Client: What is the target, and where is its site?

Consultant: It is a DUF4303 domain-containing protein from Streptomyces, possibly just one domain of it. The site is mostly helical, with nonpolar side chains interspersed among charged ones.

Client: Here is the target sequence: MGIHEAADDVLRRCASASFSEAADLYVALSLGRLYWPETRLVNGAVFLALNPGDAEEIERRVAAWNESGAMTWSQFVDSFNAFDIRYLFAQWPGYPEALEEAEMFLAQLLLEAWTAKLRSDFPDRAFSVELDDDIESDGPRILVRQTRIGQ

The starting design is a 63-residue minibinder: MTRKEKILELLKSAYAFDETFLEKLEENKAKATDPETKEDYQIAIINMQIVLQVIQRPINKLS

Predicted starting complex, target first:
């Protein structure tokens, strides 16, 4: 059983128990998933699965993808691997009102962490993990791109 | 304080907090009497050890 599967089993049980009695387990496992996310190789592309259930959703979305849609495969992969930092904390219990400086600090840490995770899981592939300064986004966004696979 | 020094201070504070959190997880594992609960804490301890390793890398780079 992989580290993420074991952690997800505990997280599911924490959701059915009193949160106050399992808060330490929940926080520890949630931090692990954020700083050391599950990666999944699907149809030749690597995806980050940040939350429990995301890997299954990725597989469903990839199975339903076809070229007649609005996106190329590369665009579809990139859109899935774009992460708004402010949005990442919307679901954490007790998340304080985020300050822009704190969000940028976390984004810088995640750039380092996610780069390391991708190198660990896929040492023979090239990735870029970058902050996106697109004026359309609400706060910092991290874009994970990969060198075209098979190109 | 320079930007680099401020970032380093924040990283060290996060590391120290998470290290204290790891110690609490180990304490709670030791207190647990149920083998399944002990295993849950072991899984959480492994995850926090990974989190500490992740934070340590930029600390080393900036030190």
């Amino acid at each position: 059983m992989g580290i993420h599967e074991a952690a997800d089993d505990v997280l599911r049980r924490c959701a059915s128990a009193s949160f106050s009695e399992a808060a330490d387990l929940y926080v520890a496992l949630s931090l692990g998933r954020l700083y050391w996310p599950e990666t999944r190789l699907v149809n030749g592309a690597v995806f980050l699965a940040l939350n429990p259930g995301d890997a299954e959703e990725i597989e469903r979305r990839v199975a339903a993808w076809n070229e007649s849609g609005a996106m190329t495969w590369s665009q579809f992969v990139d859109s899935f691997n774009a992460f708004d930092i402010r949005y990442l904390f919307a679901q954490w219990p007790g998340y304080p009102e985020a300050l822009e400086e704190a969000e940028m600090f976390l984004a810088q840490l995640l750039l380092e962490a996610w780069t390391a995770k991708l190198r660990s899981d896929f040492p023979d592939r090239a990735f870029s993990v970058e902050l996106d300064d697109d004026i359309e986004s609400d706060g910092p966004r991290i874009l994970v791109r990969q060198t075209r696979i098979g190109q | 304080m320079t930007r680099k020094e401020k970032i380093l201070e924040l990283l060290k504070s996060a590391y120290a907090f998470d290290e204290t959190f790891l110690e609490k997880l180990e304490e709670n594992k030791a207190k647990a009497t149920d083998p399944e609960t002990k295993e849950d804490y072991q899984i959480a301890i492994i995850n926090m050890q990974i989190v500490l390793q992740v934070i340590q890398r930029p600390i080393n780079k900036l030190s």

How should I read the outcomes?

Consultant: All structures and outcomes are computational predictions based on a modelled interface, not measurements. The binder meets the target with two helices, and each design edits the running best and is compared with it.

Client: What does L11K + E36A do?

Consultant: L11, in the binder's first helix, rests against target F105, while E36, in the second, only grazes target R13. The design ranks about level, so the start remains the running best. K11 lies against target L109 and forms a salt bridge with E112, and A36 has no lasting contact. Gains and losses may cancel, or both positions may be tolerant.

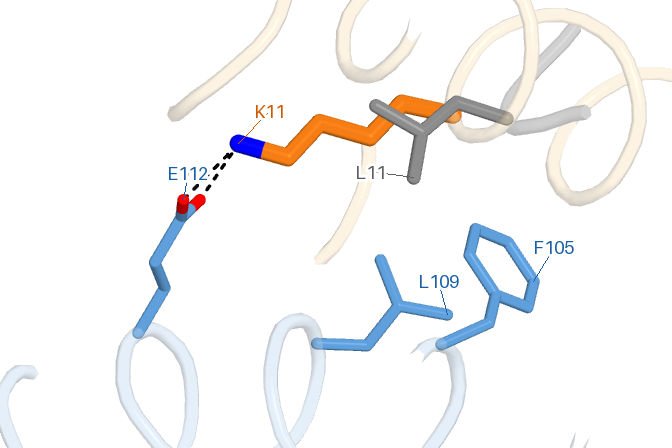
L11K beside target F105, L109 and E112, with the old side chain gray, the new one orange and target residues blue. Here and below, any dashes link polar atoms that lie close in one sampled model; the text follows the consensus of the predictions, so the two can differ.

Client: What about N47F?

Consultant: N47, in the second helix, touches target L29. With phenylalanine the design ranks higher and becomes the running best. F47 keeps that contact and reaches target I3, H4, A7 and G32. The ring probably covers a largely nonpolar patch that a small polar amide leaves open, with the target's alanine and glycine allowing it room.

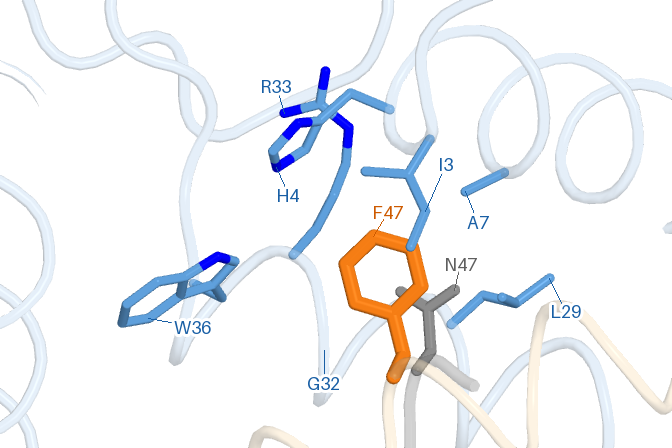
N47F among target I3, H4, A7, L29, G32, R33 and W36.

Client: How does L25F fare?

Consultant: The binder's L25, in the first helix, lies against target D24 and A28. This design scores below the running best and is dropped. F25 adds a contact with the target's own L25, and binder K24 gains a salt bridge to D24. However, binder N28 loses its hydrogen bond to D24, F21 loses target A28, and D40 loses target L25. The larger ring seems to unsettle its neighbours.

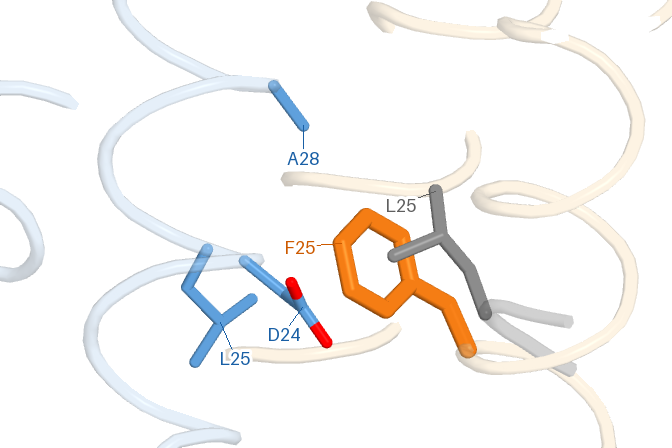
L25F with target D24, L25 and A28.

Client: And V54I?

Consultant: V54, in the second helix, meets target W36 and A113. The edit is expected to enhance affinity and joins N47F in the running best. I54 sits against target Y35 and A113. Isoleucine keeps valine's branch near the backbone and adds a carbon, which may fill this nonpolar space more snugly.

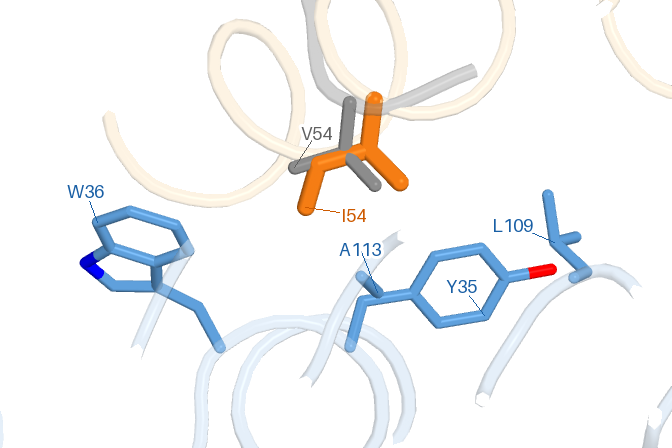
V54I near target Y35, W36, L109 and A113.

Client: What happens with L11F + L25R?

Consultant: Binder L11 touches target F105, and binder L25 touches target D24 and A28. The pair ranks far lower and is discarded. No reliable bound arrangement emerges, so there are no new contacts to interpret. A long, charged arginine could disturb the same neighbourhood as phenylalanine at 25, but the ring at 11 may also be responsible.

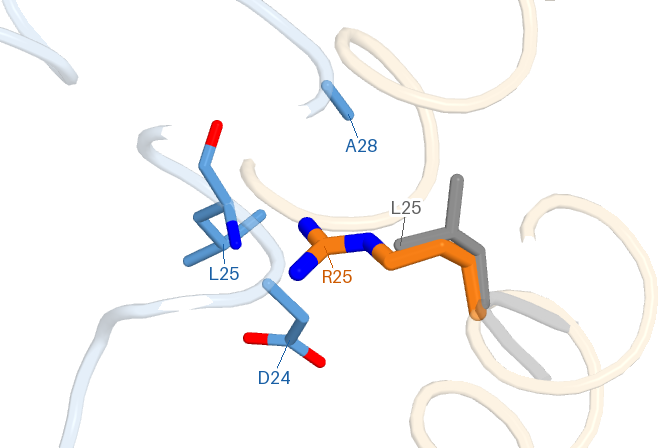
L25R laid onto the earlier design's pose, with target D24, L25 and A28.

Client: Where does K61A land?

Consultant: K61, near the end of the second helix, makes only glancing contact with target E112. Alanine here scores below the running best, so lysine stays. A61 has no persistent partner. Even a loosely placed positive charge may help beside a glutamate, since electrostatic attraction does not require tight packing.

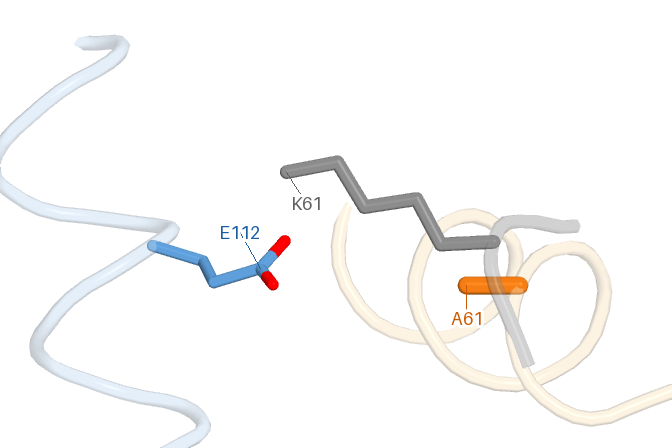
K61A with target E112.

Client: What comes of I50M + I54M?

Consultant: In the second helix, I50 leans on target W36, and I54 on target Y35 and A113. The design falls far below the running best, and both isoleucines stay. Its placement on the target is too uncertain to assign contacts. Flexible methionines may fit this aromatic surface less well than compact, branched side chains, though neither edit can be blamed individually.

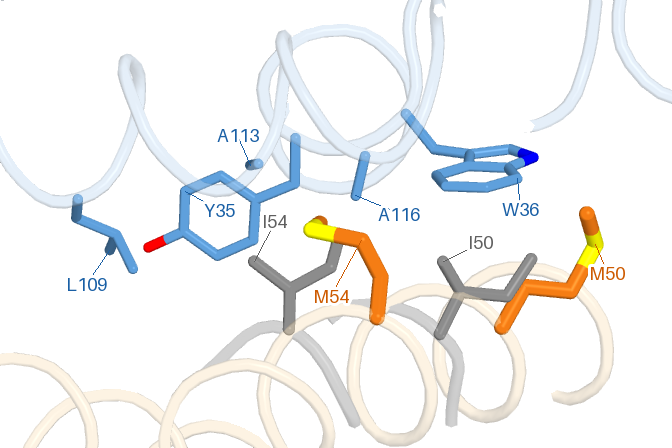
I50M + I54M near target Y35, W36, L109, A113 and A116.

Client: How about K6N + I54L?

Consultant: K6, in the first helix, brushes target E101, while I54 contacts target Y35 and A113. Together the edits are expected to reduce affinity greatly, and neither is kept. N6 makes no consistent contact, whereas L54 retains both partners and also touches target W36. The contacts alone do not explain so large a drop. The lost charge, leucine's different branching or both could matter.

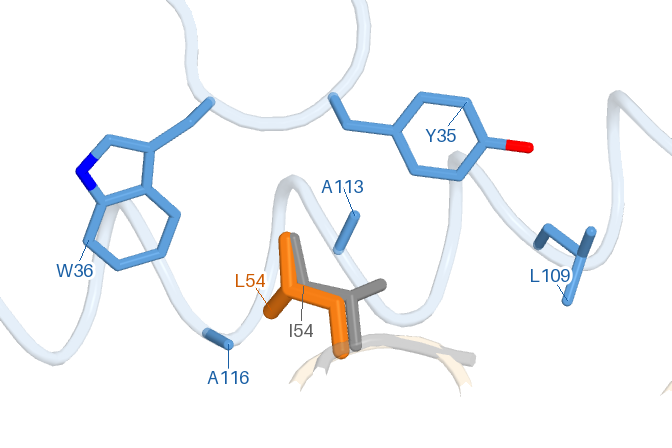
I54L with target Y35, W36, L109, A113 and A116.

Client: What does K6Q do on its own?

Consultant: Again the starting point is lysine's light contact with target E101. This design ranks lower, leaving the running best unchanged. Q6 finds no stable partner. Both neutral amides give up a positive charge near a glutamate, which suggests that the charge is useful and that its loss contributes to the previous result.

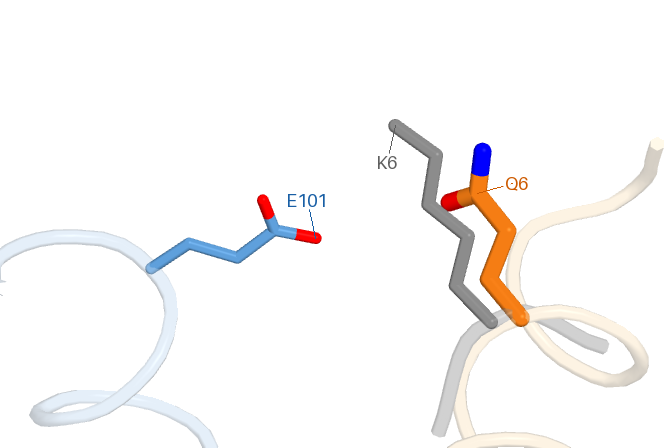
K6Q with target E101.

Client: And K24R?

Consultant: K24, in the first helix, has no regular contact with the target in the running best. The two designs rank about the same, and lysine is retained. R24 also stays clear of the target, so exchanging one positive side chain for another probably changes little at the interface.

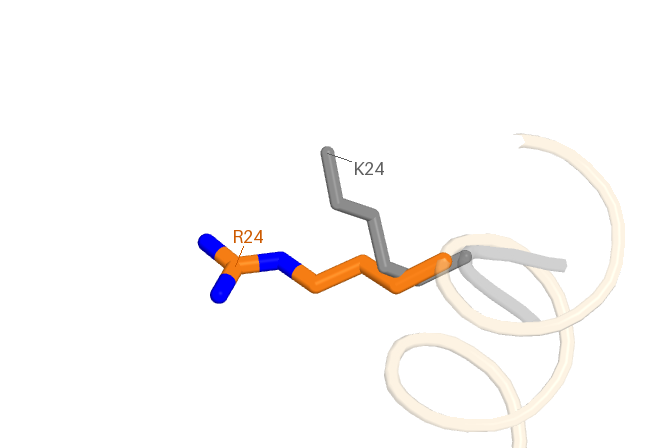
K24R, with no target residue close enough to be drawn.

Client: What is the result of V51I?

Consultant: V51, in the second helix, nestles against target L31 and Y35. Isoleucine scores above valine here and is carried forward with N47F + V54I. I51 has the same partners, so the contacts do not show why. Its extra carbon plausibly tightens the existing nonpolar fit.

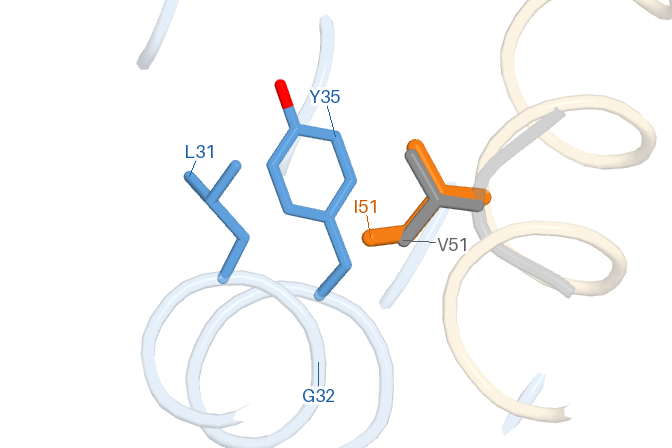
V51I beside target L31, G32 and Y35.

Client: What follows from Y41Q?

Consultant: Y41, in the second helix, hydrogen bonds to target D24 and lies against both D24 and target L25. The design ranks far lower and is set aside. Q41 keeps only the leucine contact, and binder L25 loses target A28, although binder K24 gains a salt bridge to D24. Tyrosine apparently supplies a combination that glutamine cannot: a broad ring for packing and a hydroxyl positioned for the aspartate.

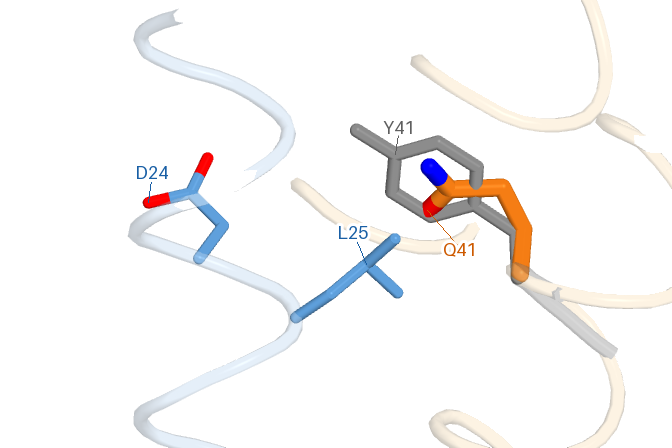
Y41Q with target D24 and L25.

Client: How does F21W compare?

Consultant: F21, in the first helix, covers target D24, V27 and A28. A large reduction in affinity is expected with tryptophan, so phenylalanine remains. W21 still meets D24 and V27 but no longer A28. The double ring may be too bulky to settle against the target helix, although that one lost contact hardly explains the size of the change.

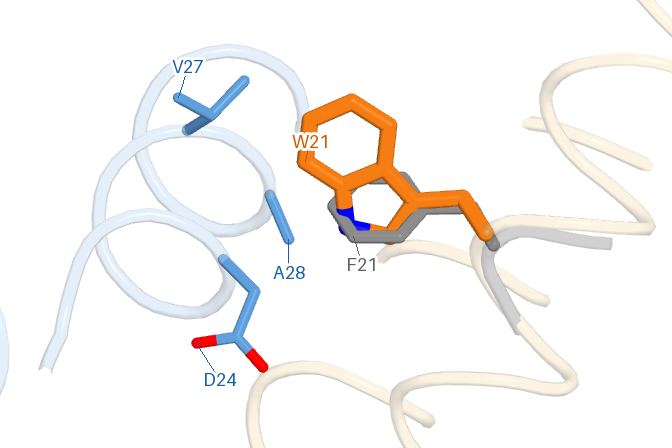
F21W against target D24, V27 and A28.

Client: What about K6R + P58V?

Consultant: In the running best, K6 forms a salt bridge with target E101, and P58, in the second helix, just skims target L109. The pair ranks higher and becomes the new running best. R6 keeps the salt bridge and also lies along E101, while V58 contacts target L109 and E112. Binder I54 and R57 gain contact with E112, and I43 with target L29, though F47 loses target H4 and I54 loses target W36.

Arginine preserves the charge with a broader tip, and valine restores the backbone hydrogen bond donor that proline lacks, possibly steadying the helix. Either or both could account for the gain.

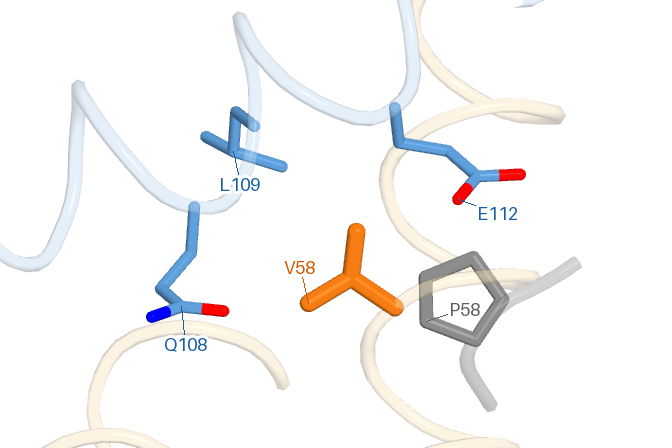
P58V near target Q108, L109 and E112.

Client: Where does D40L rank?

Consultant: D40, in the second helix, touches target V10 and L25 and forms a salt bridge with target R13. Leucine ranks lower and is not adopted. L40 keeps the nonpolar contacts but cannot pair with the arginine. Nearby, binder I43 loses target A6 and A7, and A44 loses target L29. The salt bridge may help hold this stretch of helix in place.

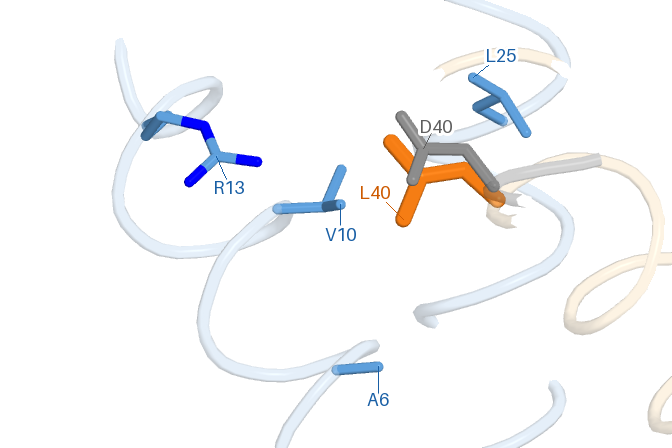
D40L with target A6, V10, R13 and L25.

Client: And L11M?

Consultant: Binder L11 now rests on target F105 and L109. Predicted affinity is essentially unchanged, and leucine stays. M11 reaches the same residues. Taken with the earlier lysine design, this suggests that the position accepts flexible side chains with a hydrocarbon stretch.

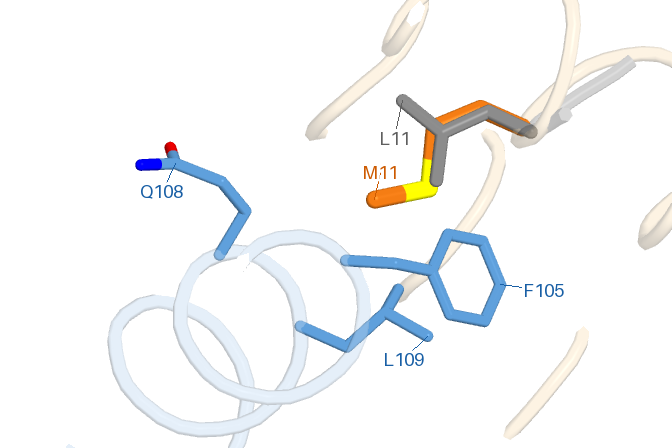
L11M beside target F105, Q108 and L109.

Client: What does I43E do?

Consultant: I43, in the second helix, sits against target A6, A7 and L29. The design scores below the running best and is not kept. E43 retains only A6. A carboxylate probably suits this nonpolar patch poorly, since it would shed water without finding a compensating charge.

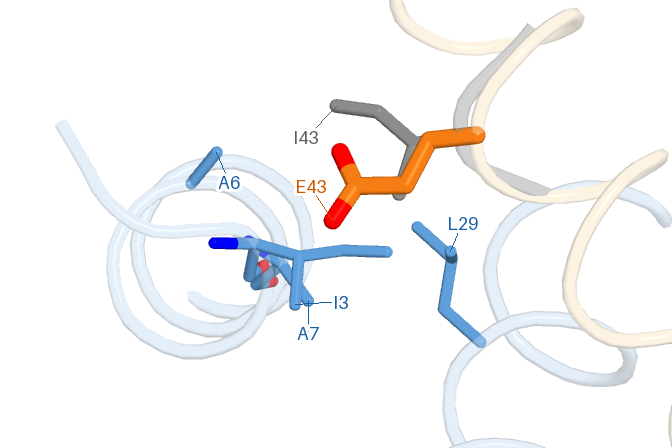
I43E near target I3, A6, A7 and L29.

Client: Which design is best overall?

Consultant: The one carrying K6R + N47F + V51I + V54I + P58V. It ranks far higher than the start, and its interface is predicted with confidence.

Its sequence is: MTRKERILELLKSAYAFDETFLEKLEENKAKATDPETKEDYQIAIIFMQIILQIIQRVINKLS

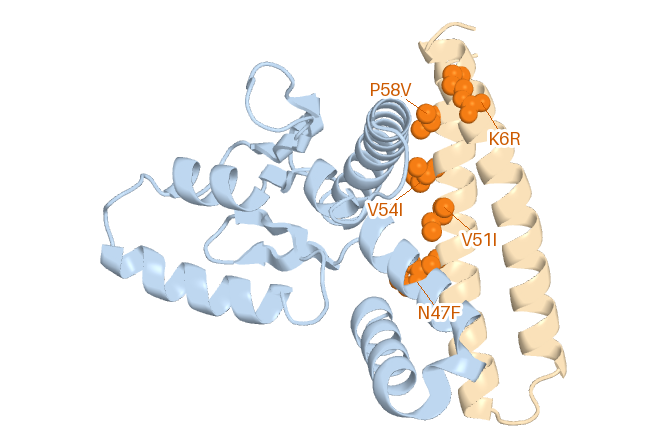
The whole final complex, with the target pale blue, the binder pale orange and the side chains that differ from the start as orange spheres.

Client: So what does this target want from a binder?

Consultant: The predictions favor a nonpolar face along the binder's second helix. That means isoleucine at 43 against target A6, A7 and L29, phenylalanine at 47 over the patch around target I3 and G32, and isoleucines at 51 and 54 toward target L31, Y35 and A113. Around target D24 and A28, they favor keeping binder F21, L25 and Y41, with the tyrosine providing both packing and a hydrogen bond.

They also favor complementary charges around that face: binder D40 for target R13, a positive residue at 6 for target E101, and K61 for target E112. Valine at 58 is supported only in combination with R6. Position 11 appears to tolerate flexible substitutes, and 24 accepts either lysine or arginine.

The modelled results argue against larger rings at 21 or 25, a negative charge at 43, glutamine at 41, and removing the charges at 6, 40 or 61. Methionine at 50 or 54, leucine at 54, phenylalanine at 11 and arginine at 25 also call for caution, though each appears only alongside another edit.